The target is the polynucleotide kinase PNKP phosphatase domain-containing protein from Caudoviricetes.

Target sequence: MSEYDPLAGRTIVPKRTGVIVDIDGTLCDVTSIRHYVLVPEGVEKDFDSFHRESVHCPPHQQTLDYIRNAVEDGHDIIFVSARKEKWRQPTELFIGKHMTGLQWFGPFMRANGDVRKDFEVKRDIHTHLSRWWNIVGAIDDNPSIIALWEELGIPVEIVPGWSNEAAAAYIQGDQ

Starting minibinder: MSEEEEYKELVKELAEEMGIDVEKAEKIFDEYFEGKDPSTVIFLRLLSNLLKNGIPKEQVIAVLEEAFQ

Predicted starting complex, target first:
Amino acid sequence: MSEYDPLAGRTIVPKRTGVIVDIDGTLCDVTSIRHYVLVPEGVEKDFDSFHRESVHCPPHQQTLDYIRNAVEDGHDIIFVSARKEKWRQPTELFIGKHMTGLQWFGPFMRANGDVRKDFEVKRDIHTHLSRWWNIVGAIDDNPSIIALWEELGIPVEIVPGWSNEAAAAYIQGDQ
Amino acid sequence: MSEEEEYKELVKELAEEMGIDVEKAEKIFDEYFEGKDPSTVIFLRLLSNLLKNGIPKEQVIAVLEEAFQ
């Protein structure tokens, strides 16, 4: 046992392939709850209601189809979200509802005190995920995140999202 | 839960899952990751999630040691 060191001079097992799946606007169709965070100037965004009510939103069929195809191609499904860790439980409930019978990893999320922009958080998450997976695809609706995946050479499937103005406001806000 | 409390809970959970002495593990993780930064928390969440998904601990240890490189 001690003479066998799986860490020394290896790779003993080839890296698994995986795809990164976003939640808000991607797995979760947030149309019915966007009003909590897409508010007029001077009105405070209500992220608490947004995240609490997200468990009732329908999934995007495009994302479910992407996931099914990725599973059929032998890829692990890895959920990555810029939501704060305090929303982990409702996020896991939502994922579990739509991933019945499928193995999935994550969700990997923003630490509660992490004030970095969404793309910085997801870049950091990707760096850590790359230690275990060869990331071969992603699906996302957020233009800044789509740009990140393209920069990293990851093929990205785009879920049509909010208007460019609304999406920009949502993307740059704290969640 | 504070970021420090999350870090300590994750380190304890991982040490128990990997069969490592918790106090020794906490010292090692503190020295390597410099404590409470968000990237360290994300990394520990990765290791925990791999274990919870049934990845053999030998392979999770390999990920950890590669990060020390």

All structures and binding effects here are computed by a model rather than measured.

## Design 1: P38G/Q59M

Binder P38, in helix 3, rests against target D114, and binder Q59, in helix 4, against target W132. Replacing both outperforms the start in silico, so this design becomes the incumbent.

G38 only grazes target A111, D114, R116 and D124, while M59 keeps W132 and adds target P14. Binder E6 also gains contact with target A111. A flexible, nonpolar methionine plausibly suits the tryptophan surface, but either substitution could be responsible.

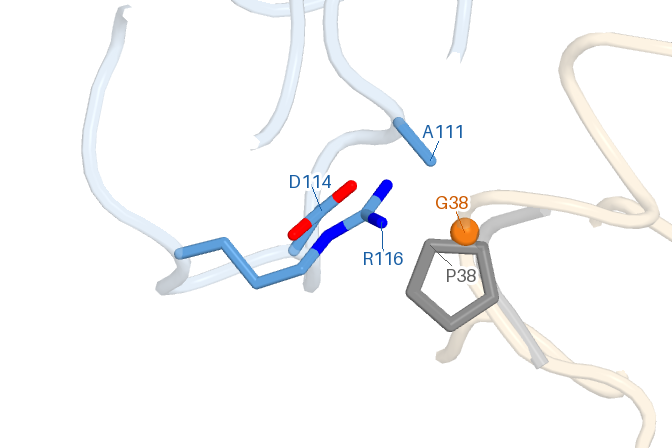
P38G near target A111, D114 and R116, with the old side chain gray, the new one orange and target residues blue. Here and below, any dashes link polar atoms that lie close in one sampled model; the text goes by what most predictions agree on, which may be fewer bonds.

## Design 2: Y7F

Binder Y7, in helix 1, has no lasting contact with the target. The predicted effect of removing its hydroxyl is negative, and the incumbent stays.

F7 makes no steady contact either. Binder E3 loses a hydrogen bond to the backbone of target D114, so the cost may be indirect, through the placement of helix 1.

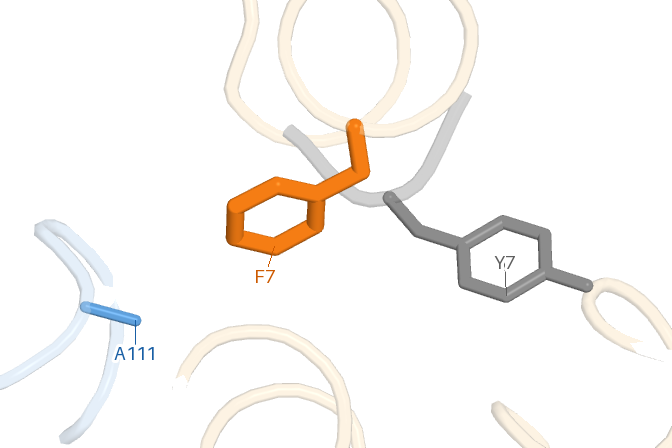
Y7F, shown with target A111.

## Design 3: V41W/L46Q/L50I

All three positions lie in binder helix 3. V41 touches target A111, L46 sits against target F108, H128 and W133, and L50 meets target F105, W132 and W133. This design underperforms badly in silico and is dropped.

The model cannot place it reliably, so there are no new contacts to read. A polar glutamine among aromatic rings is one suspect, though the bulky tryptophan and the reshaped side chain at 50 could also contribute.

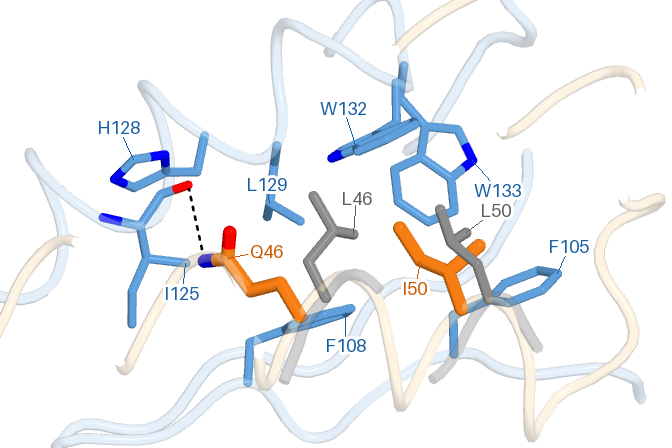
L46Q and L50I among target F105, F108, H128, W132 and W133.

## Design 4: E3K/E6N/N49E

In binder helix 1, E3 touches target G113 and hydrogen-bonds to the backbone of target D114, despite their like charges. Binder E6 contacts target A111 and hydrogen-bonds to target N112. Binder N49, in helix 3, lies against target F105 and F108 and bonds to the G106 backbone. Together the substitutions underperform the incumbent in silico and are not kept.

K3 merely brushes the target, and N6 has no steady contact. E49 retains G106 and F108 but loses F105, as does binder L50. Lost helix 1 bonds or a charge beside aromatic rings could explain the result.

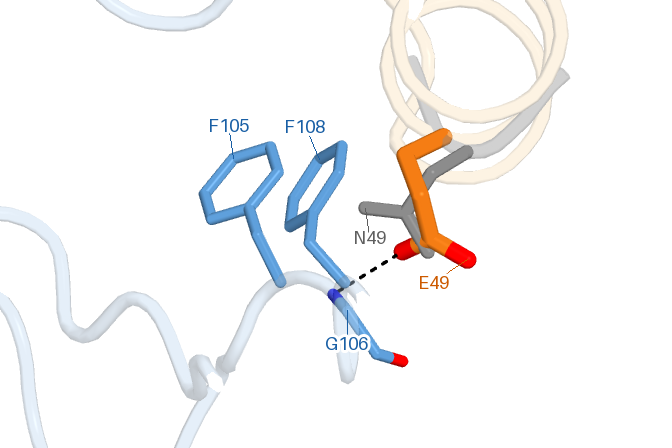
N49E beside target F105, G106 and F108.

## Design 5: S39A/L46F

Binder S39, in helix 3, hydrogen-bonds to target D124 and H128, while binder L46 nestles against target F108, H128 and W133. The predicted effect is strongly negative, leaving the incumbent in place.

No trustworthy binding geometry emerges. Alanine lacks serine's bonding hydroxyl, and phenylalanine may be too large for the leucine's space, but the two effects cannot be separated.

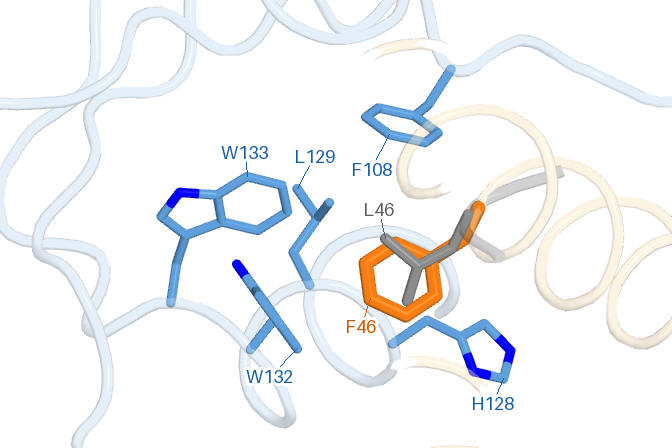
L46F among target F108, H128, L129, W132 and W133.

## Design 6: F43I/A67G

Binder F43, in helix 3, lies against target H128 and R131, and binder A67, in helix 4, also touches R131. In silico the pair underperforms by a wide margin and is discarded.

I43 reaches only H128, and G67 hardly meets R131. Binder S39 also loses its backbone bond to H128, and binder I55 loses target W132. Both substitutions take surface away from the arginine, which is a likely cause, and glycine may also loosen the helix.

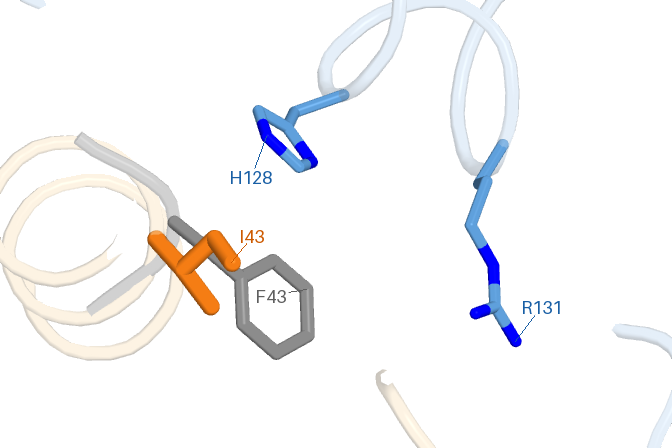
F43I next to target H128 and R131.

## Design 7: F43Y/L46I

These substitutions add a hydroxyl to binder F43, which touches target H128 and R131, and move the branch point of binder L46, which touches target F108, H128 and W133. The design underperforms in silico, so the incumbent holds.

Y43 keeps only H128, while I46 trades W133 for target L129. On target W132, binder L47 gains contact and binder I55 loses it. Even similar side chains seem to shift the fit here, although neither substitution can be blamed individually.

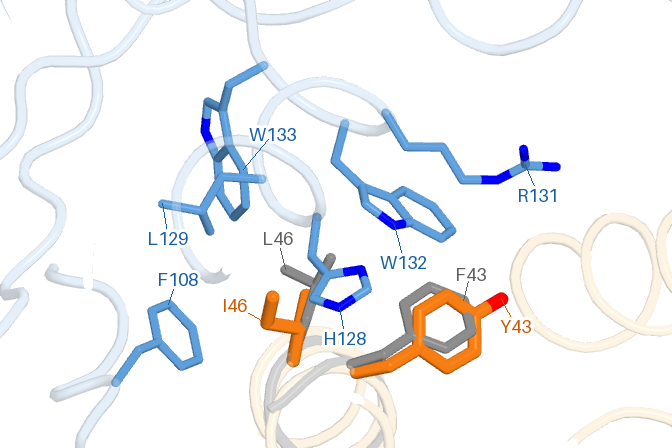
L46I and F43Y with target F108, H128, L129, R131 and W133.

## Design 8: R45Y/L46Q/N49W

Binder R45, in helix 3, forms a salt bridge with target E85 and lies against the like-charged target R88. Binder L46 contacts target F108, H128 and W133, and binder N49 contacts target F105, G106 and F108. Here the predicted effect is large and negative, and nothing carries forward.

The modelled complex is too uncertain to interpret. Removing the salt bridge, putting a polar group at 46 and crowding position 49 are all plausible causes.

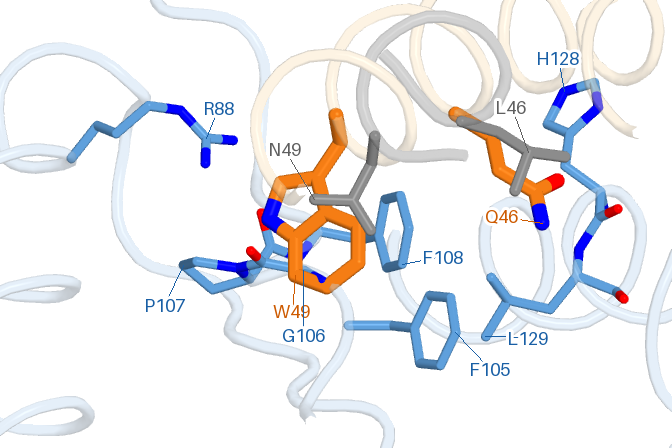
N49W and L46Q laid onto the earlier design's pose, near target F105, G106, F108 and H128.

## Design 9: G19K

Binder G19, in helix 1, makes no steady contact with the target. With lysine there, the design outperforms the incumbent in silico and replaces it, carrying P38G/Q59M/G19K.

K19 also stays clear of the target, so contacts do not explain the gain. Lysine favors helices more than glycine does and adds positive charge to an acidic binder, and either property might help.

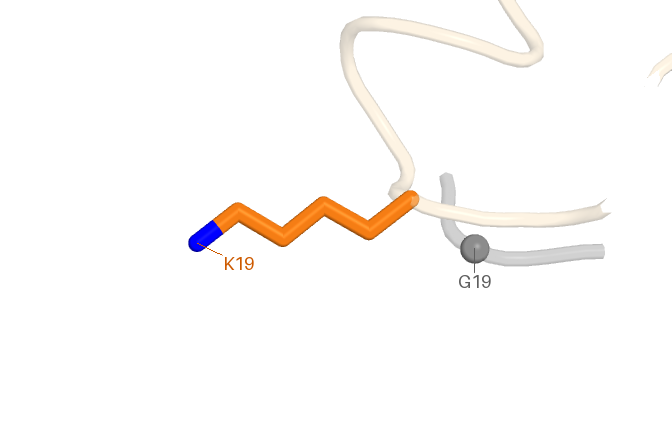
G19K, with no target residue close enough to be drawn.

## Design 10: I42A/N53K/I55N

In binder helix 3, I42 sits against target I125 and H128, while N53 hydrogen-bonds to target Q103 and touches target F105. Binder I55, in the following loop, contacts target W132. The combination falls far short of the incumbent in silico and is set aside.

Its position on the target is left unresolved. Losing two nonpolar isoleucines and a short hydrogen-bonding amide probably weakens several parts of the predicted interface at once.

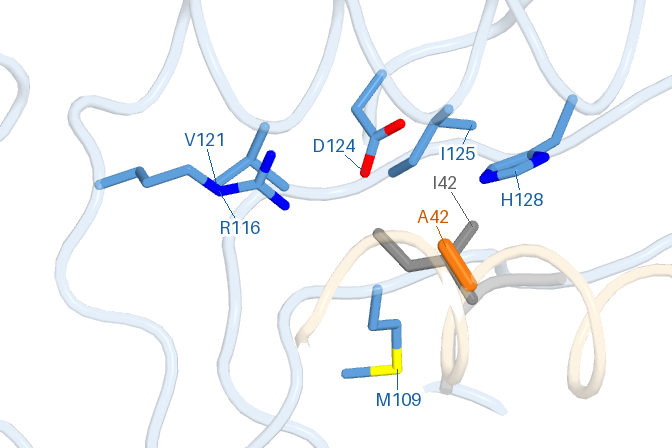
I42A laid onto the earlier design's pose, near target D124, I125 and H128.

## Design 11: E3R/E66L

Binder E3 touches target G113 and sits near the like-charged target D114. Binder E66, in helix 4, only skims target T11. The predicted effect is negative, and both glutamates stay.

R3 contacts target A111 and bonds to the G113 backbone, but forms no salt bridge with D114. L66 reaches target L7 and R131, while binder F43 loses R131. The new contacts at the edge may come at the expense of a more useful central one.

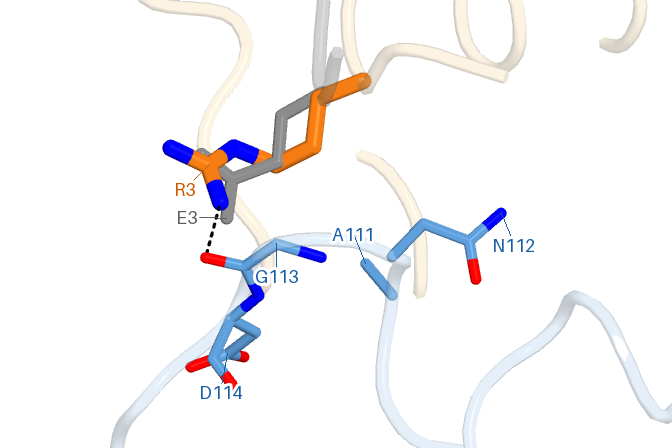
E3R beside target A111, N112, G113 and D114.

## Design 12: L50V

Binder L50 lies in the aromatic cluster of target F105, W132 and W133. Shortening it to valine underperforms heavily in silico, and the incumbent is unchanged.

V50 keeps both tryptophans but loses F105. Binder L46 picks up target L129 and W132, while binder F43 loses target R131. Valine probably cannot span the cluster, leaving its neighbors to settle differently.

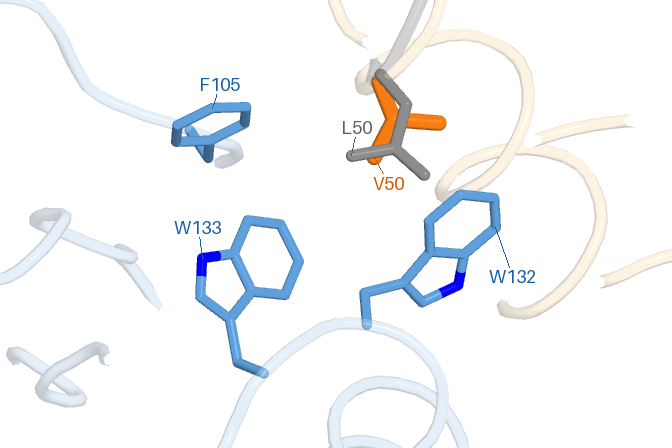
L50V facing target F105, W132 and W133.

## Design 13: F43V

This substitution changes only binder F43, whose ring lies against target H128 and R131. The result is a large negative predicted effect, so phenylalanine stays.

V43 holds H128 but misses R131, and binder S39 and N53 lose their backbone bonds to target H128 and Q103, respectively. Isoleucine and tyrosine also missed R131 in their designs. This suggests that the site wants a flat ring with no added hydroxyl, able to meet both histidine and arginine.

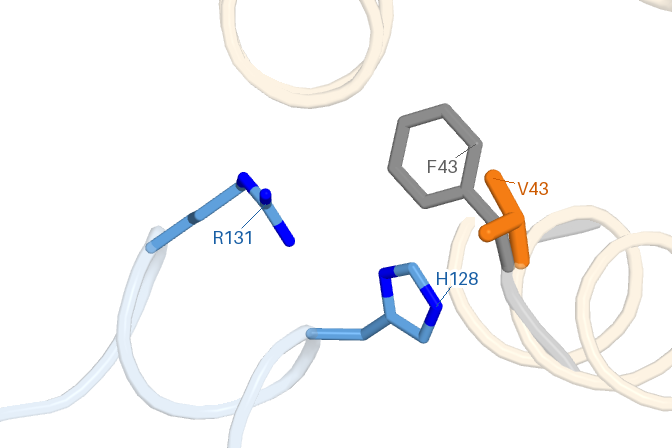
F43V next to target H128 and R131.

## Design 14: L50I

Binder L50, in contact with target F105, W132 and W133, is swapped for its isomer. In silico this design greatly underperforms the incumbent and is not retained.

Like valine, I50 keeps the tryptophans and loses F105, and binder E6 loses its hydrogen bonds to target N112. Since leucine and isoleucine are the same size, shape is the likely issue: branching next to the backbone seems to suit this spot poorly. L50I may therefore account for much of the loss in design 3.

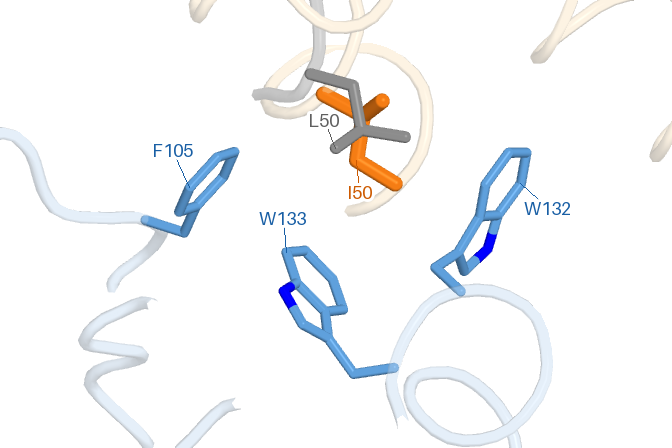
L50I facing target F105, W132 and W133.

## Design 15: Y7F/F33V/N49S

Binder Y7 in helix 1 and F33 in helix 2 have no steady target contacts. Binder N49 touches target F105 and F108 and bonds to the G106 backbone. The predicted effect is positive, and this design becomes the incumbent.

F7 and V33 remain off the interface, while S49 keeps the G106 bond and F108 but gives up F105. Binder K52 gains a salt bridge with target E92, binder I42 reaches target D124, and binder L46 reaches target R131, although helix 1 loses contacts. The small serine may let helix 3 settle better, but no substitution is isolated here. Y7F alone underperformed in design 2, so it may simply be a passenger.

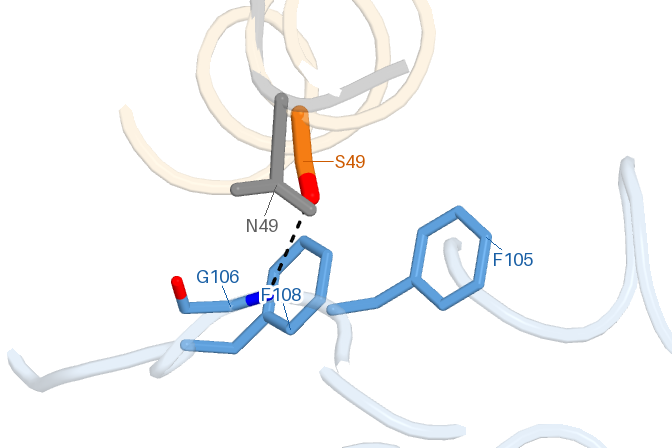
N49S beside target F105, G106 and F108.

## What the predictions favor

Design 15 is the overall best, carrying Y7F/G19K/F33V/P38G/N49S/Q59M. It far outperforms the start in silico, and its interface is modelled with confidence.

Final sequence: MSEEEEFKELVKELAEEMKIDVEKAEKIFDEYVEGKDGSTVIFLRLLSSLLKNGIPKEMVIAVLEEAFQ

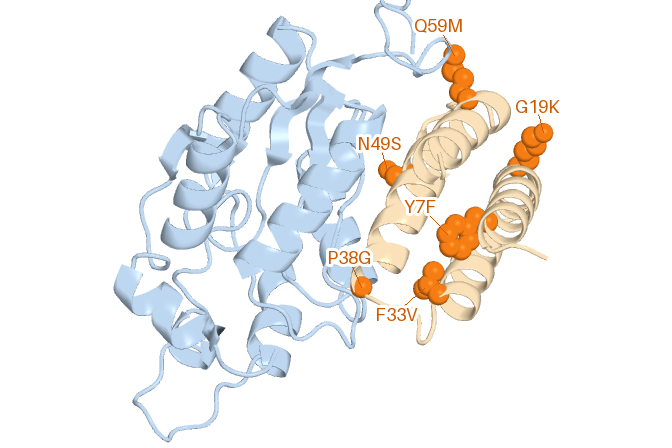
The final complex, with the target pale blue, the binder pale orange and side chains that differ from the start as orange spheres.

Binder helix 3 carries the predicted interface. Single substitutions give the clearest support to leucine at 50, spanning target F105, W132 and W133, and phenylalanine at 43, against target H128 and R131. Leucine at 46, by target F108 and W133, and isoleucine at 42, by target I125, also look favored, though they were only changed in combination. Nonpolar binder I55, M59 and V63 cover target W132, and binder A67 meets R131.

Around this core, the best model uses small or neutral hydrogen-bonding side chains: binder S39 for target D124 and H128, S49 for the target G106 backbone, and N53 for target Q103. Positive binder residues at 45 and 52 pair with target E85 and E92. Away from the interface, lysine is favored over glycine at binder position 19.

Above all, the predictions argue against valine or isoleucine at binder positions 43 and 50. With less certainty, they also disfavor replacing L46, putting bulk or negative charge at 49, and reversing the charge at 3.